How can a binder hold on to a largely helical surface where charged and hydrophobic side chains lie side by side? Covering the hydrophobic ones tends to strip water from their charged neighbours, a cost that the interface has to repay. A site on a SinR family protein from Sulfobacillus thermosulfidooxidans poses this problem for a nanobody (VHH).

Target sequence: MAQYCVTYDIRGNDPEDYRHLIDHLKSYPSWWHHLESTWLIKSEDTAKEVLRKCLRYVPHHMEILVIEVGTTWAGAGFEDEGCYNWLWKNLSSRVEKP

Starting binder: QVQLVESGGGLVQSGDSLRLSCTASGRRVSFLDVGWYRQAPGKRRELVADITYAGVLTYADSVKGRFTISRDNTKDTVYLQMNSLKPEDTAVYYCNALDSDTLKKYWGKGTQVTVSS

The predicted pose of the binder on its target:
Amino acid sequence: MAQYCVTYDIRGNDPEDYRHLIDHLKSYPSWWHHLESTWLIKSEDTAKEVLRKCLRYVPHHMEILVIEVGTTWAGAGFEDEGCYNWLWKNLSSRVEKP
Amino acid sequence: QVQLVESGGGLVQSGDSLRLSCTASGRRVSFLDVGWYRQAPGKRRELVADITYAGVLTYADSVKGRFTISRDNTKDTVYLQMNSLKPEDTAVYYCNALDSDTLKKYWGKGTQVTVSS
């Protein structure tokens, strides 16, 4: 199962046009959303398939990036301890021995 | 490169049925996610129904049980069967496609549906 960052710009579009996209992103088995338009998710899909599914839910042109992320992270300024706990649990805990 | 042509719109009475067609050219419909959107005057364009290239269906709550989306791969056509039409269904209906490989979106020009009481 790969780990992806999904990030997009709303620009001048109505935020209501993104409601279905948000519902879709919350349907992933593990998701993190503590930045306005940036999500971390886990999926068995390729980055291209993750992107395709996201594009289905927005009727307008959309600037969006899906990038696979590794296990090294740093973050600052988040007020919610659940934010940092998720990162520790989900990004730092993927060590497997041969 | 992909072109979408809608047809089947018109003026009908409340309770009537209509079937909209969206025919794709430049790409086999089996490679497209195809959806129907509608826009009434003064309202935003909203999703009505969608069928993915893999055949997964989605419907807006306002049309569940009344509308059915389907696909005929041999004709490169997606249909929207609209039953029990209401005046609230009055809108321009647009076909939208997302190419599953290139991820480009395409829109048709729309077809008017008017439901009088």
């Amino acid at each position: 199962m790969a780990q992806y960052c999904v990030t997009y710009d709303i620009r001048g579009n109505d935020p209501e046009d993104y409601r279905h996209l948000i519902d879709h992103l919350k349907s992933y088995p593990s998701w993190w959303h503590h930045l306005e338009s940036t999500w971390l998710i886990k999926s068995e899909d390729t980055a291209k398939e993750v992107l395709r599914k996201c594009l289905r839910y927005v009727p307008h042109h959309m600037e969006i990036l899906v990038i696979e992320v590794g296990t090294t992270w740093a973050g600052a300024g988040f007020e919610d301890e659940g934010c940092y706990n998720w990162l520790w649990k989900n990004l730092s805990s993927r060590v497997e021995k041969p | 490169q992909v072109q979408l042509v809608e047809s089947g719109g018109g003026l009908v009475q409340s309770g009537d049925s209509l079937r909209l067609s969206c025919t794709a050219s430049g790409r086999r419909v089996s490679f497209l996610d195809v959806g129907w959107y509608r826009q009434a005057p003064g309202k935003r364009r909203e999703l009505v129904a969608d069928i993915t290239y893999a055949g997964v269906l989605t419907y807006a709550d306002s049309v569940k049980g009344r509308f059915t989306i389907s696909r005929d791969n041999t004709k490169d056509t997606v249909y929207l069967q609209m039953n029990s039409l209401k005046p609230e269904d009055t809108a321009v209906y647009y076909c939208n496609a997302l190419d599953s490989d290139t991820l480009k979106k395409y829109w048709g020009k729309g077809t008017q549906v008017t439901v009088s009481s």

Nothing here is measured: the structures are predictions, and every binding outcome is inferred from them.

In the starting model, the binder's Asp33 (CDR1), Asp50 (CDR2) and Asp101 (CDR3) form salt bridges with target Arg52, Arg56 and Lys48, respectively. CDR3 leucines lie against target Leu51, Arg52 and Leu55, while the framework meets target Pro59, Asp14 and Asp17. Every edit is made to the binder, and each trial is compared with the parent, the best design so far.

## Trial 1: Positions 33 and 52

What follows from D33S in CDR1 together with T52Q in CDR2?

Result: A predicted loss. In the parent, Asp33 pairs with target Arg52 and Thr52 rests against target Arg56. Serine cannot supply the negative charge, a plausible cost, but the variant has no reliable pose and either edit could be responsible.

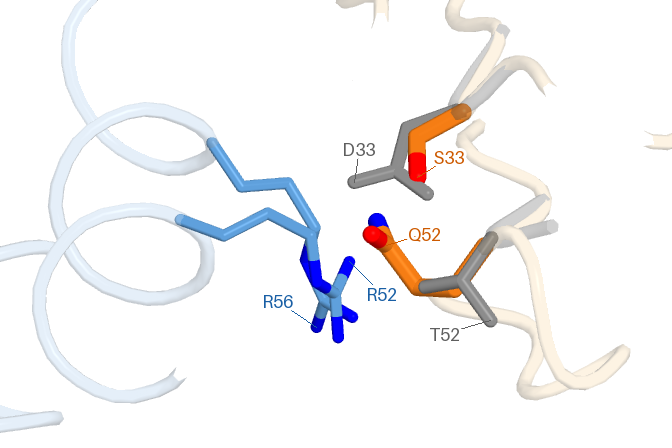
D33S and T52Q, laid onto the parent's pose near target Arg52 and Arg56, with old side chains gray, new ones orange and target residues blue. Each close-up shows one of several predicted models, with close polar atoms joined by dashes; only those that persist from model to model count as bonds in the text.

## Trial 2: Positions 52 and 100

T52D in CDR2 and S100D in CDR3 add two acids. How does the design respond?

Result: It scores about the same. The parent's Thr52 touches target Arg56, and its Ser100 grazes target Lys48 and Arg52. Acids might seem natural partners for these bases, but the variant's placement is too uncertain to show any new salt bridge.

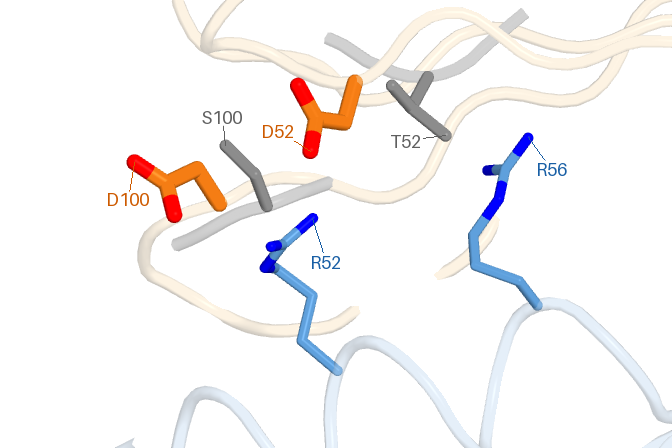
T52D and S100D with target Arg52 and Arg56.

## Trial 3: Positions 100 and 101

What if S100D comes with its CDR3 neighbour D101E?

Result: The variant is predicted to bind worse. The parent's Asp101 holds target Lys48 through both a salt bridge and a backbone hydrogen bond. Glutamate keeps the charge but adds a methylene, which may disturb that geometry. This remains a guess, since the pose is unresolved and two residues change.

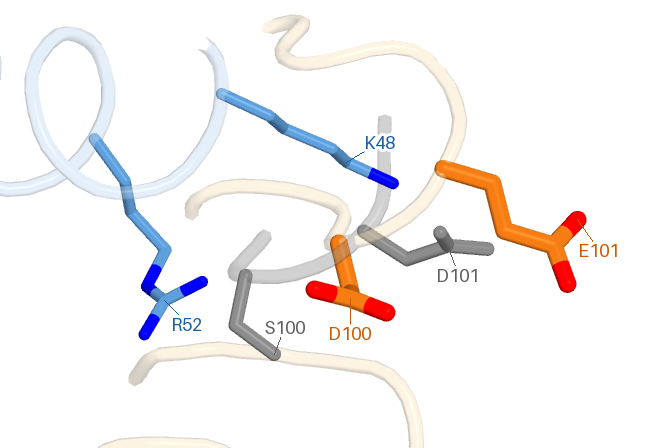
S100D and D101E beside target Lys48 and Arg52.

## Trial 4: Positions 101 and 105

How does CDR3 take D101V combined with K105R?

Result: The modelled interaction gets weaker. Valine cannot form the salt bridge from binder Asp101 to target Lys48. Arginine keeps the charge of binder Lys105, which hydrogen-bonds to the backbone of target Leu55 and Val58. The missing acid is the likelier cause, though no dependable structure confirms it.

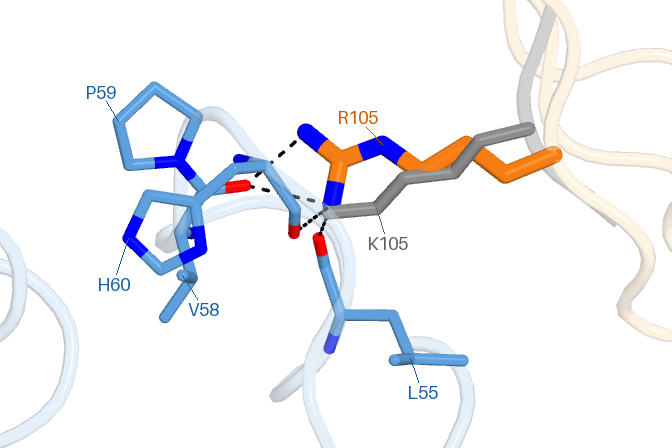
K105R with target Leu55, Val58, Pro59 and His60.

## Trial 5: Positions 52 and 98

What is the effect of T52D in CDR2 with L98Y in CDR3?

Result: This pair is inferior by the score. The parent's Leu98 fits against target Arg52 and Leu55, where a larger ring with a polar tip may be hard to accommodate. T52D also changes a contact with target Arg56, however, and the uncertain model cannot separate the two.

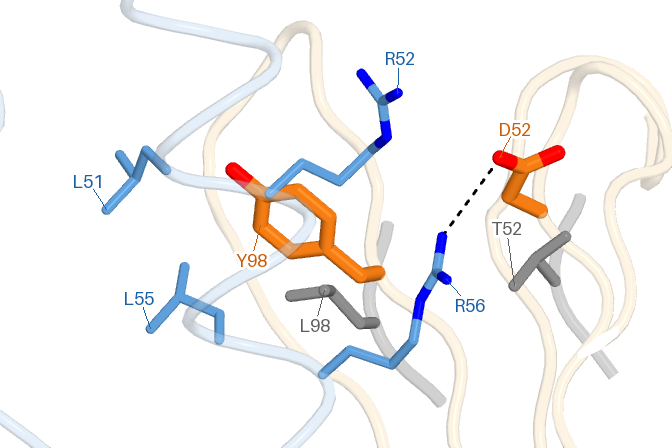
L98Y and T52D near target Leu51, Arg52, Leu55 and Arg56.

## Trial 6: Position 105

What does K105R in CDR3 do by itself?

Result: Predicted binding is essentially unchanged. The parent's Lys105 leans on target Leu55 and donates hydrogen bonds to the backbone there and at target Val58. Arginine could plausibly do the same job, although its contacts cannot be read with confidence in this variant.

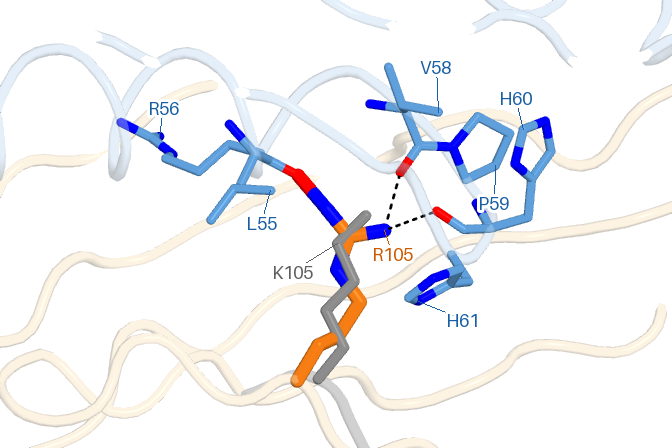
K105R with target Leu55, Arg56, Val58, Pro59, His60 and His61.

## Trial 7: Positions 33 and 103

D33E in CDR1 and L103M in CDR3 each lengthen a side chain. How do they fare?

Result: They bring a predicted loss. Binder Asp33 pairs with target Arg52, while binder Leu103 lies against that arginine and target Leu51. Charge and hydrophobic character are both retained, so shape may matter at one position or both. No trustworthy pose shows which.

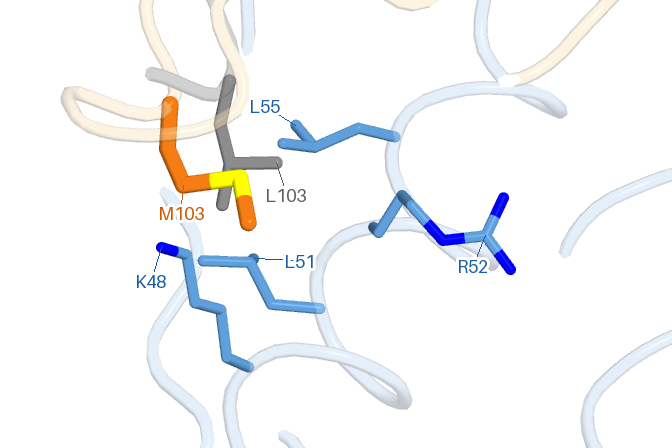
L103M among target Lys48, Leu51, Arg52 and Leu55.

## Trial 8: Positions 101 and 105

What happens when CDR3 receives D101E and K105W?

Result: The design is expected to bind worse. Glutamate lengthens the partner of target Lys48, and tryptophan puts a bulky neutral ring where lysine reaches the backbone of target Leu55 and Val58. Either could unsettle the loop, but the prediction gives no clear bound arrangement.

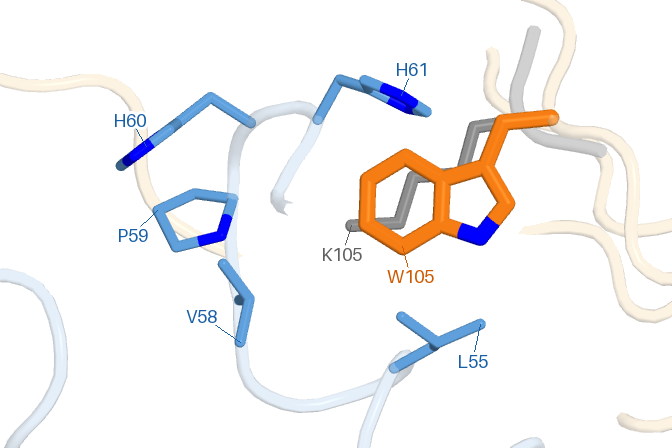
K105W with target Leu55, Val58, Pro59, His60 and His61.

## Trial 9: Positions 58 and 105

How does T58I in CDR2 fare alongside K105R in CDR3?

Result: A predicted gain, and both edits enter the parent. Binder Thr58 hydrogen-bonds to target Arg56, whereas Ile58 packs against it. Binder Arg105 keeps the backbone hydrogen bonds to target Leu55 and Val58, though not lysine's packing on the leucine. Framework Leu47 and Arg44 gain packing on target Arg56 and Asp17, respectively.

Since K105R alone is neutral, isoleucine makes the difference, at least with arginine present. A likely reason is that the hydrocarbon stem and flat face of target Arg56 suit nonpolar neighbours.

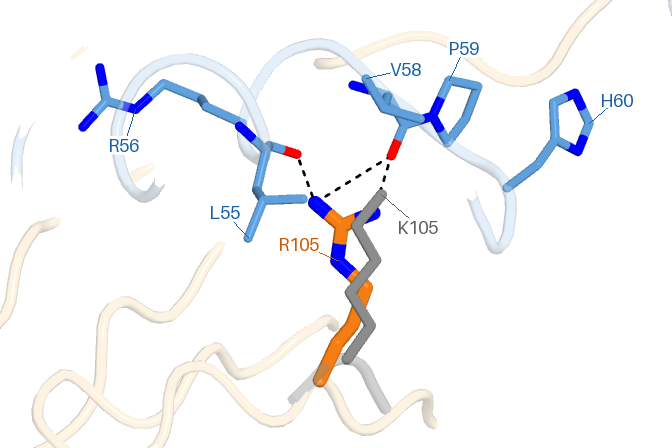
K105R near target Leu55, Arg56, Val58, Pro59 and His60.

## Trial 10: Positions 53 and 58

What comes of Y53W and I58E, both in CDR2?

Result: The modelled interaction weakens. Glutamate offers target Arg56 an opposite charge but gives up isoleucine's nonpolar surface. Tryptophan lacks the hydroxyl of binder Tyr53, a residue that hydrogen-bonds to target Glu49 in the starting model. Both are possible costs, and the pose is too doubtful to check them.

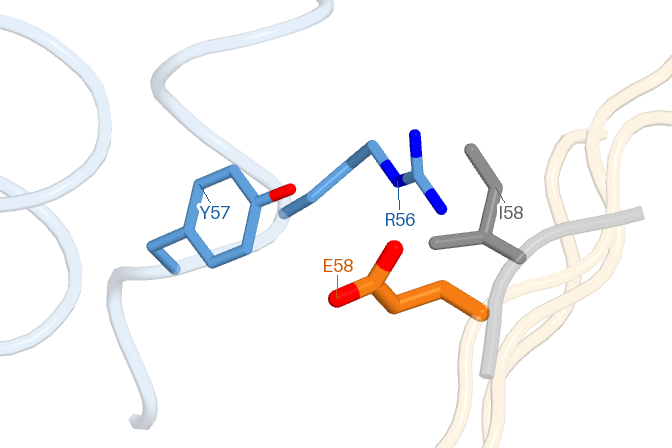
I58E beside target Arg56 and Tyr57.

## Trial 11: Positions 54 and 105

A54K and R105Q move a positive charge from CDR3 to CDR2. What is the outcome?

Result: The score stays about level, and the parent is kept. Neither alanine nor lysine at binder position 54 engages the target steadily. Binder Gln105 only brushes target Leu55 and Arg56, without the backbone hydrogen bonds, and binder Leu47 and Ile58 lose their packing on target Arg56. These contacts do not explain the level outcome.

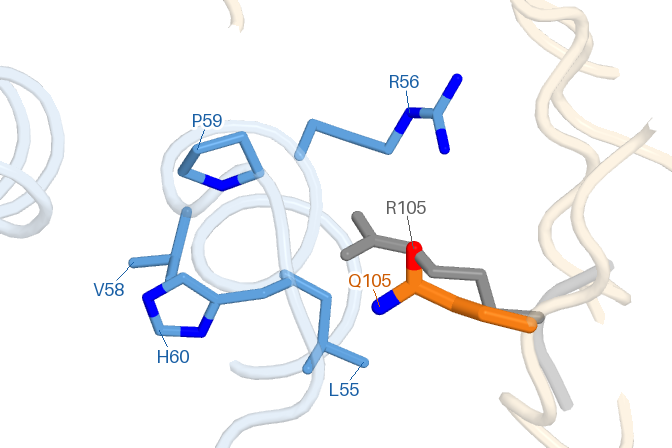
R105Q with target Leu55, Arg56, Val58, Pro59 and His60.

## Trial 12: Positions 31 and 100

F31Y adds a hydroxyl in CDR1 and S100A removes one in CDR3. How does the pair compare?

Result: It is superior by the score, and both edits are carried forward. Binder residue 31 has no lasting target contact before or after. Binder Ala100 skims target Lys48 and Arg52, where serine skims only the lysine. So small a difference offers little explanation, and neither edit can be credited alone.

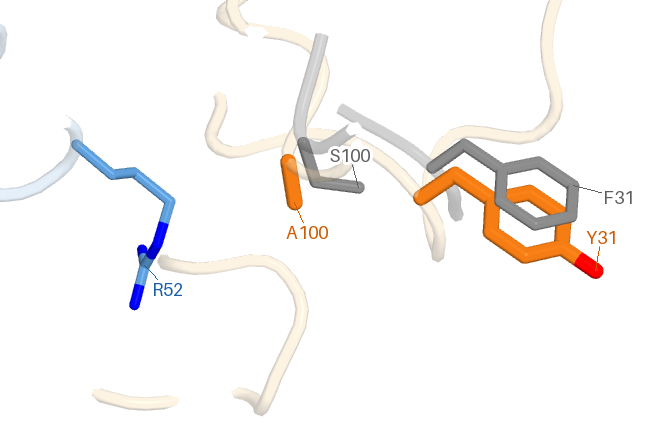
F31Y and S100A with target Arg52.

## Trial 13: Positions 53 and 105

What do Y53R in CDR2 and R105T in CDR3 produce?

Result: A large predicted loss. The parent's Tyr53 rests on target Arg52, so the edit may set two positive charges together. Threonine is probably too short to reach the backbone of target Leu55 and Val58 as binder Arg105 does. Both ideas rest on the parent, because the variant cannot be placed reliably.

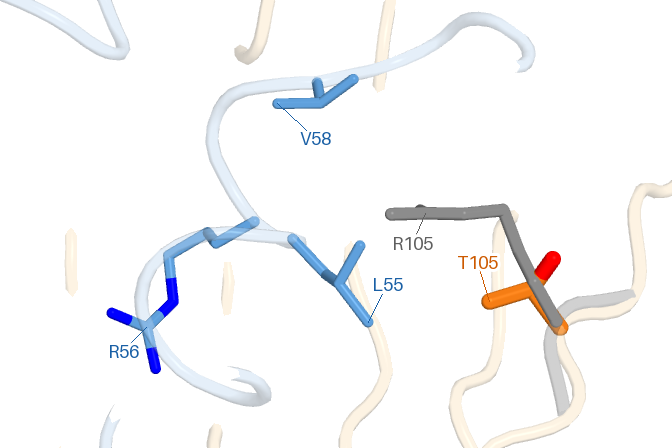
R105T, laid onto the parent's pose, with target Leu55, Arg56 and Val58.

## Trial 14: Positions 52 and 103

How does the binder respond to T52W in CDR2 and L103Q in CDR3?

Result: It is predicted to bind far worse. The parent's Leu103 covers target Lys48, Leu51 and Arg52, and a polar amide probably suits their hydrocarbon portions poorly. Tryptophan adds bulk where binder Thr52 lightly meets target Arg52 and Arg56. With no settled pose, the share of each edit is unknown.

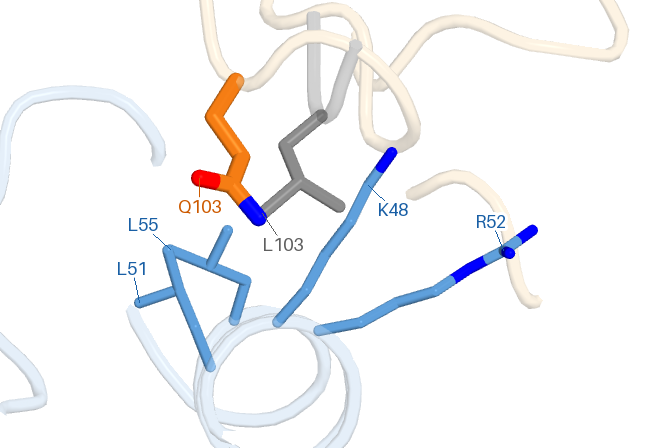
L103Q among target Lys48, Leu51, Arg52 and Leu55.

## Trial 15: Position 105

What happens if R105K alone restores the original CDR3 lysine?

Result: The modelled interaction gets much weaker. Lysine keeps the backbone hydrogen bonds to target Leu55 and Val58 and the packing on that leucine. Elsewhere, framework Arg44 and Leu47 lose their packing on target Asp14 and Arg56, respectively. Arginine may therefore help seat the whole binder. The opposite swap is neutral in trial 6, so its value appears to depend on the other residues present.

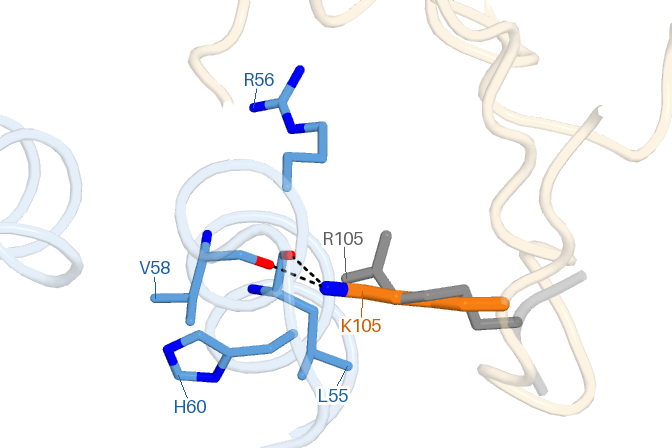
R105K with target Leu55, Arg56, Val58 and His60.

## Trial 16: Positions 34 and 105

Where do V34M in CDR1 and R105Q in CDR3 leave the design?

Result: It is far inferior by the score. Binder residue 34 makes no steady target contact in either form. Binder Gln105 bonds to the backbone of target Leu55 but misses Val58, and framework Leu47 stops packing on target Arg56 and Tyr57. Glutamine is a suspect, yet trial 11 tolerates it, so the newer parent or the accompanying edit probably matters too.

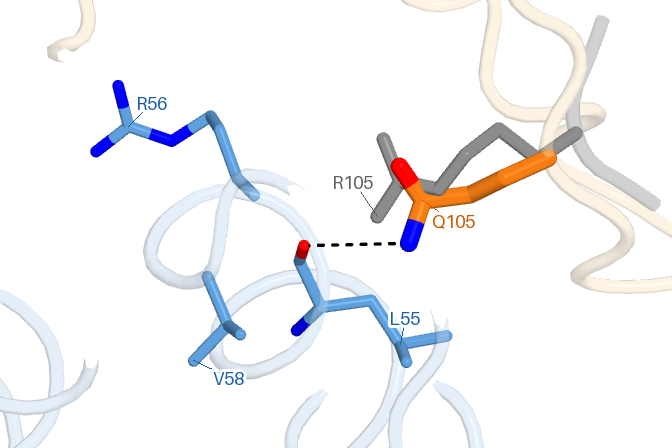
R105Q beside target Leu55, Arg56 and Val58.

## Trial 17: Position 32

What is the effect of L32M alone in CDR1?

Result: The variant is predicted to bind better and becomes the parent. Neither side chain touches the target consistently. Target Leu55 gains packing from binder Leu103 while losing it from binder Arg105. The benefit belongs to this edit and seems indirect, perhaps arising from a small adjustment of the loops.

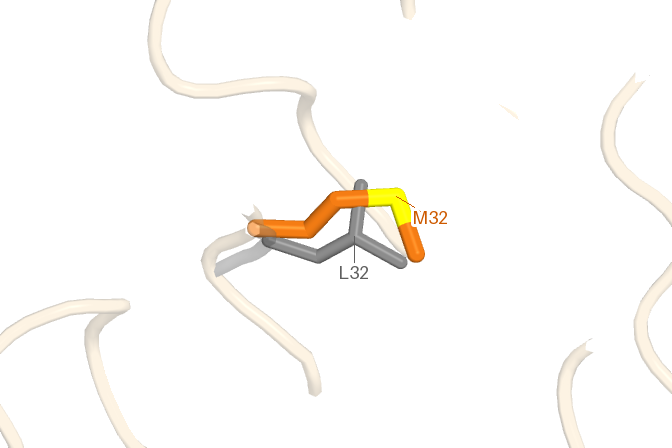
L32M, with no target residue near enough to be drawn.

## Trial 18: Positions 32 and 105

How does M32L in CDR1 combine with R105Q in CDR3?

Result: Predicted binding falls sharply. Binder residue 32 still lacks a steady contact, while Gln105 gives up the backbone hydrogen bonds and scarcely reaches target Leu55. Target Arg56 loses its salt bridge to binder Asp33 and its packing with binder Leu47, and framework Arg44 no longer packs against target Asp17. Undoing the previous gain presumably explains part of the drop, with glutamine likely adding to it.

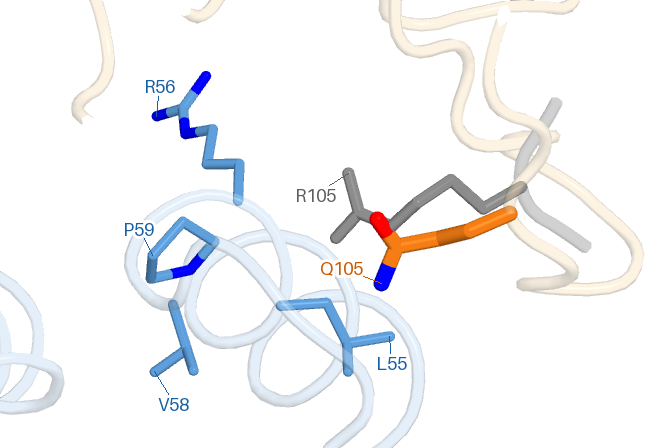
R105Q near target Leu55, Arg56, Val58 and Pro59.

## Trial 19: Positions 58 and 101

What follows from I58T in CDR2 with D101E in CDR3?

Result: The predicted loss is large. Binder Glu101 retains both the salt bridge and the backbone hydrogen bond to target Lys48. The visible changes centre on target Arg56: binder Thr58 trades packing for a hydrogen bond, and the packing from binder Leu47 and the salt bridge from binder Asp33 disappear. This mirrors trial 9 and points toward I58T, although D101E may contribute.

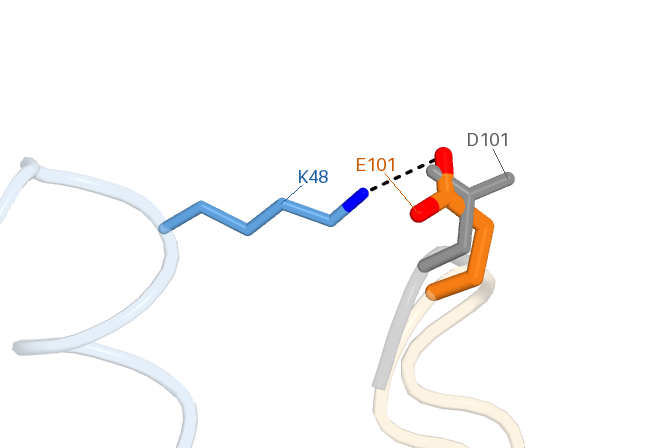
D101E with target Lys48.

## The overall best design

The best design comes from trial 17 and carries F31Y, L32M, T58I, S100A and K105R. It is predicted to bind far better than the start, with an interface modelled at moderate confidence.

Final binder: QVQLVESGGGLVQSGDSLRLSCTASGRRVSYMDVGWYRQAPGKRRELVADITYAGVLIYADSVKGRFTISRDNTKDTVYLQMNSLKPEDTAVYYCNALDADTLKRYWGKGTQVTVSS

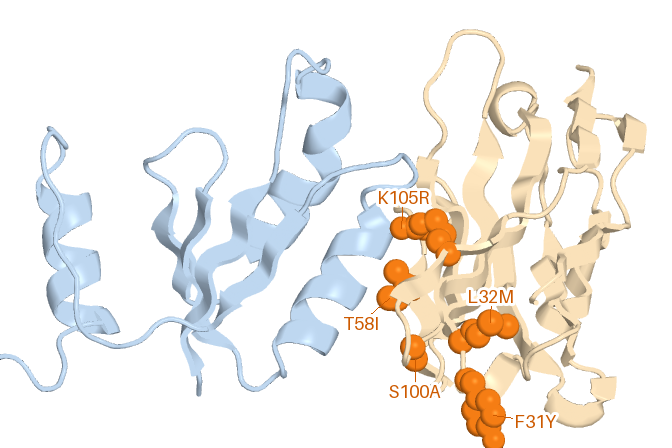
The whole final complex, with the target pale blue, the binder pale orange and side chains that differ from the start as orange spheres.

The predictions favor a binder that meets the target's basic residues with both charge and packing. Binder Asp33, Asp50 and Asp101 supply short acids for target Arg52, Arg56 and Lys48. Nonpolar Ile58 and Leu47 on the binder lie against target Arg56, while its Leu98 and Leu103 cover the stretch around target Leu51, Arg52 and Leu55. Binder Tyr53 adds a ring against target Arg52 and a hydrogen bond to target Glu49.

At binder position 105, the later models favor arginine, which reaches the backbone of target Leu55 and Val58. Framework Tyr37, Arg45 and Trp107 meet target Pro59, and framework Arg44 pairs with target Asp14 and Asp17, though no trial tests them. With little direct contact, binder Met32 and the Tyr31 and Ala100 pair are also favored.

The predictions argue against replacing binder Arg105 once the other edits are in place. Less firmly, because the evidence comes from paired edits, they disfavor polar residues at binder position 58, removing or lengthening the acids at 33 and 101, and replacing Tyr53, Leu98 or Leu103. Extra acids at binder positions 52 and 100 bring no predicted gain.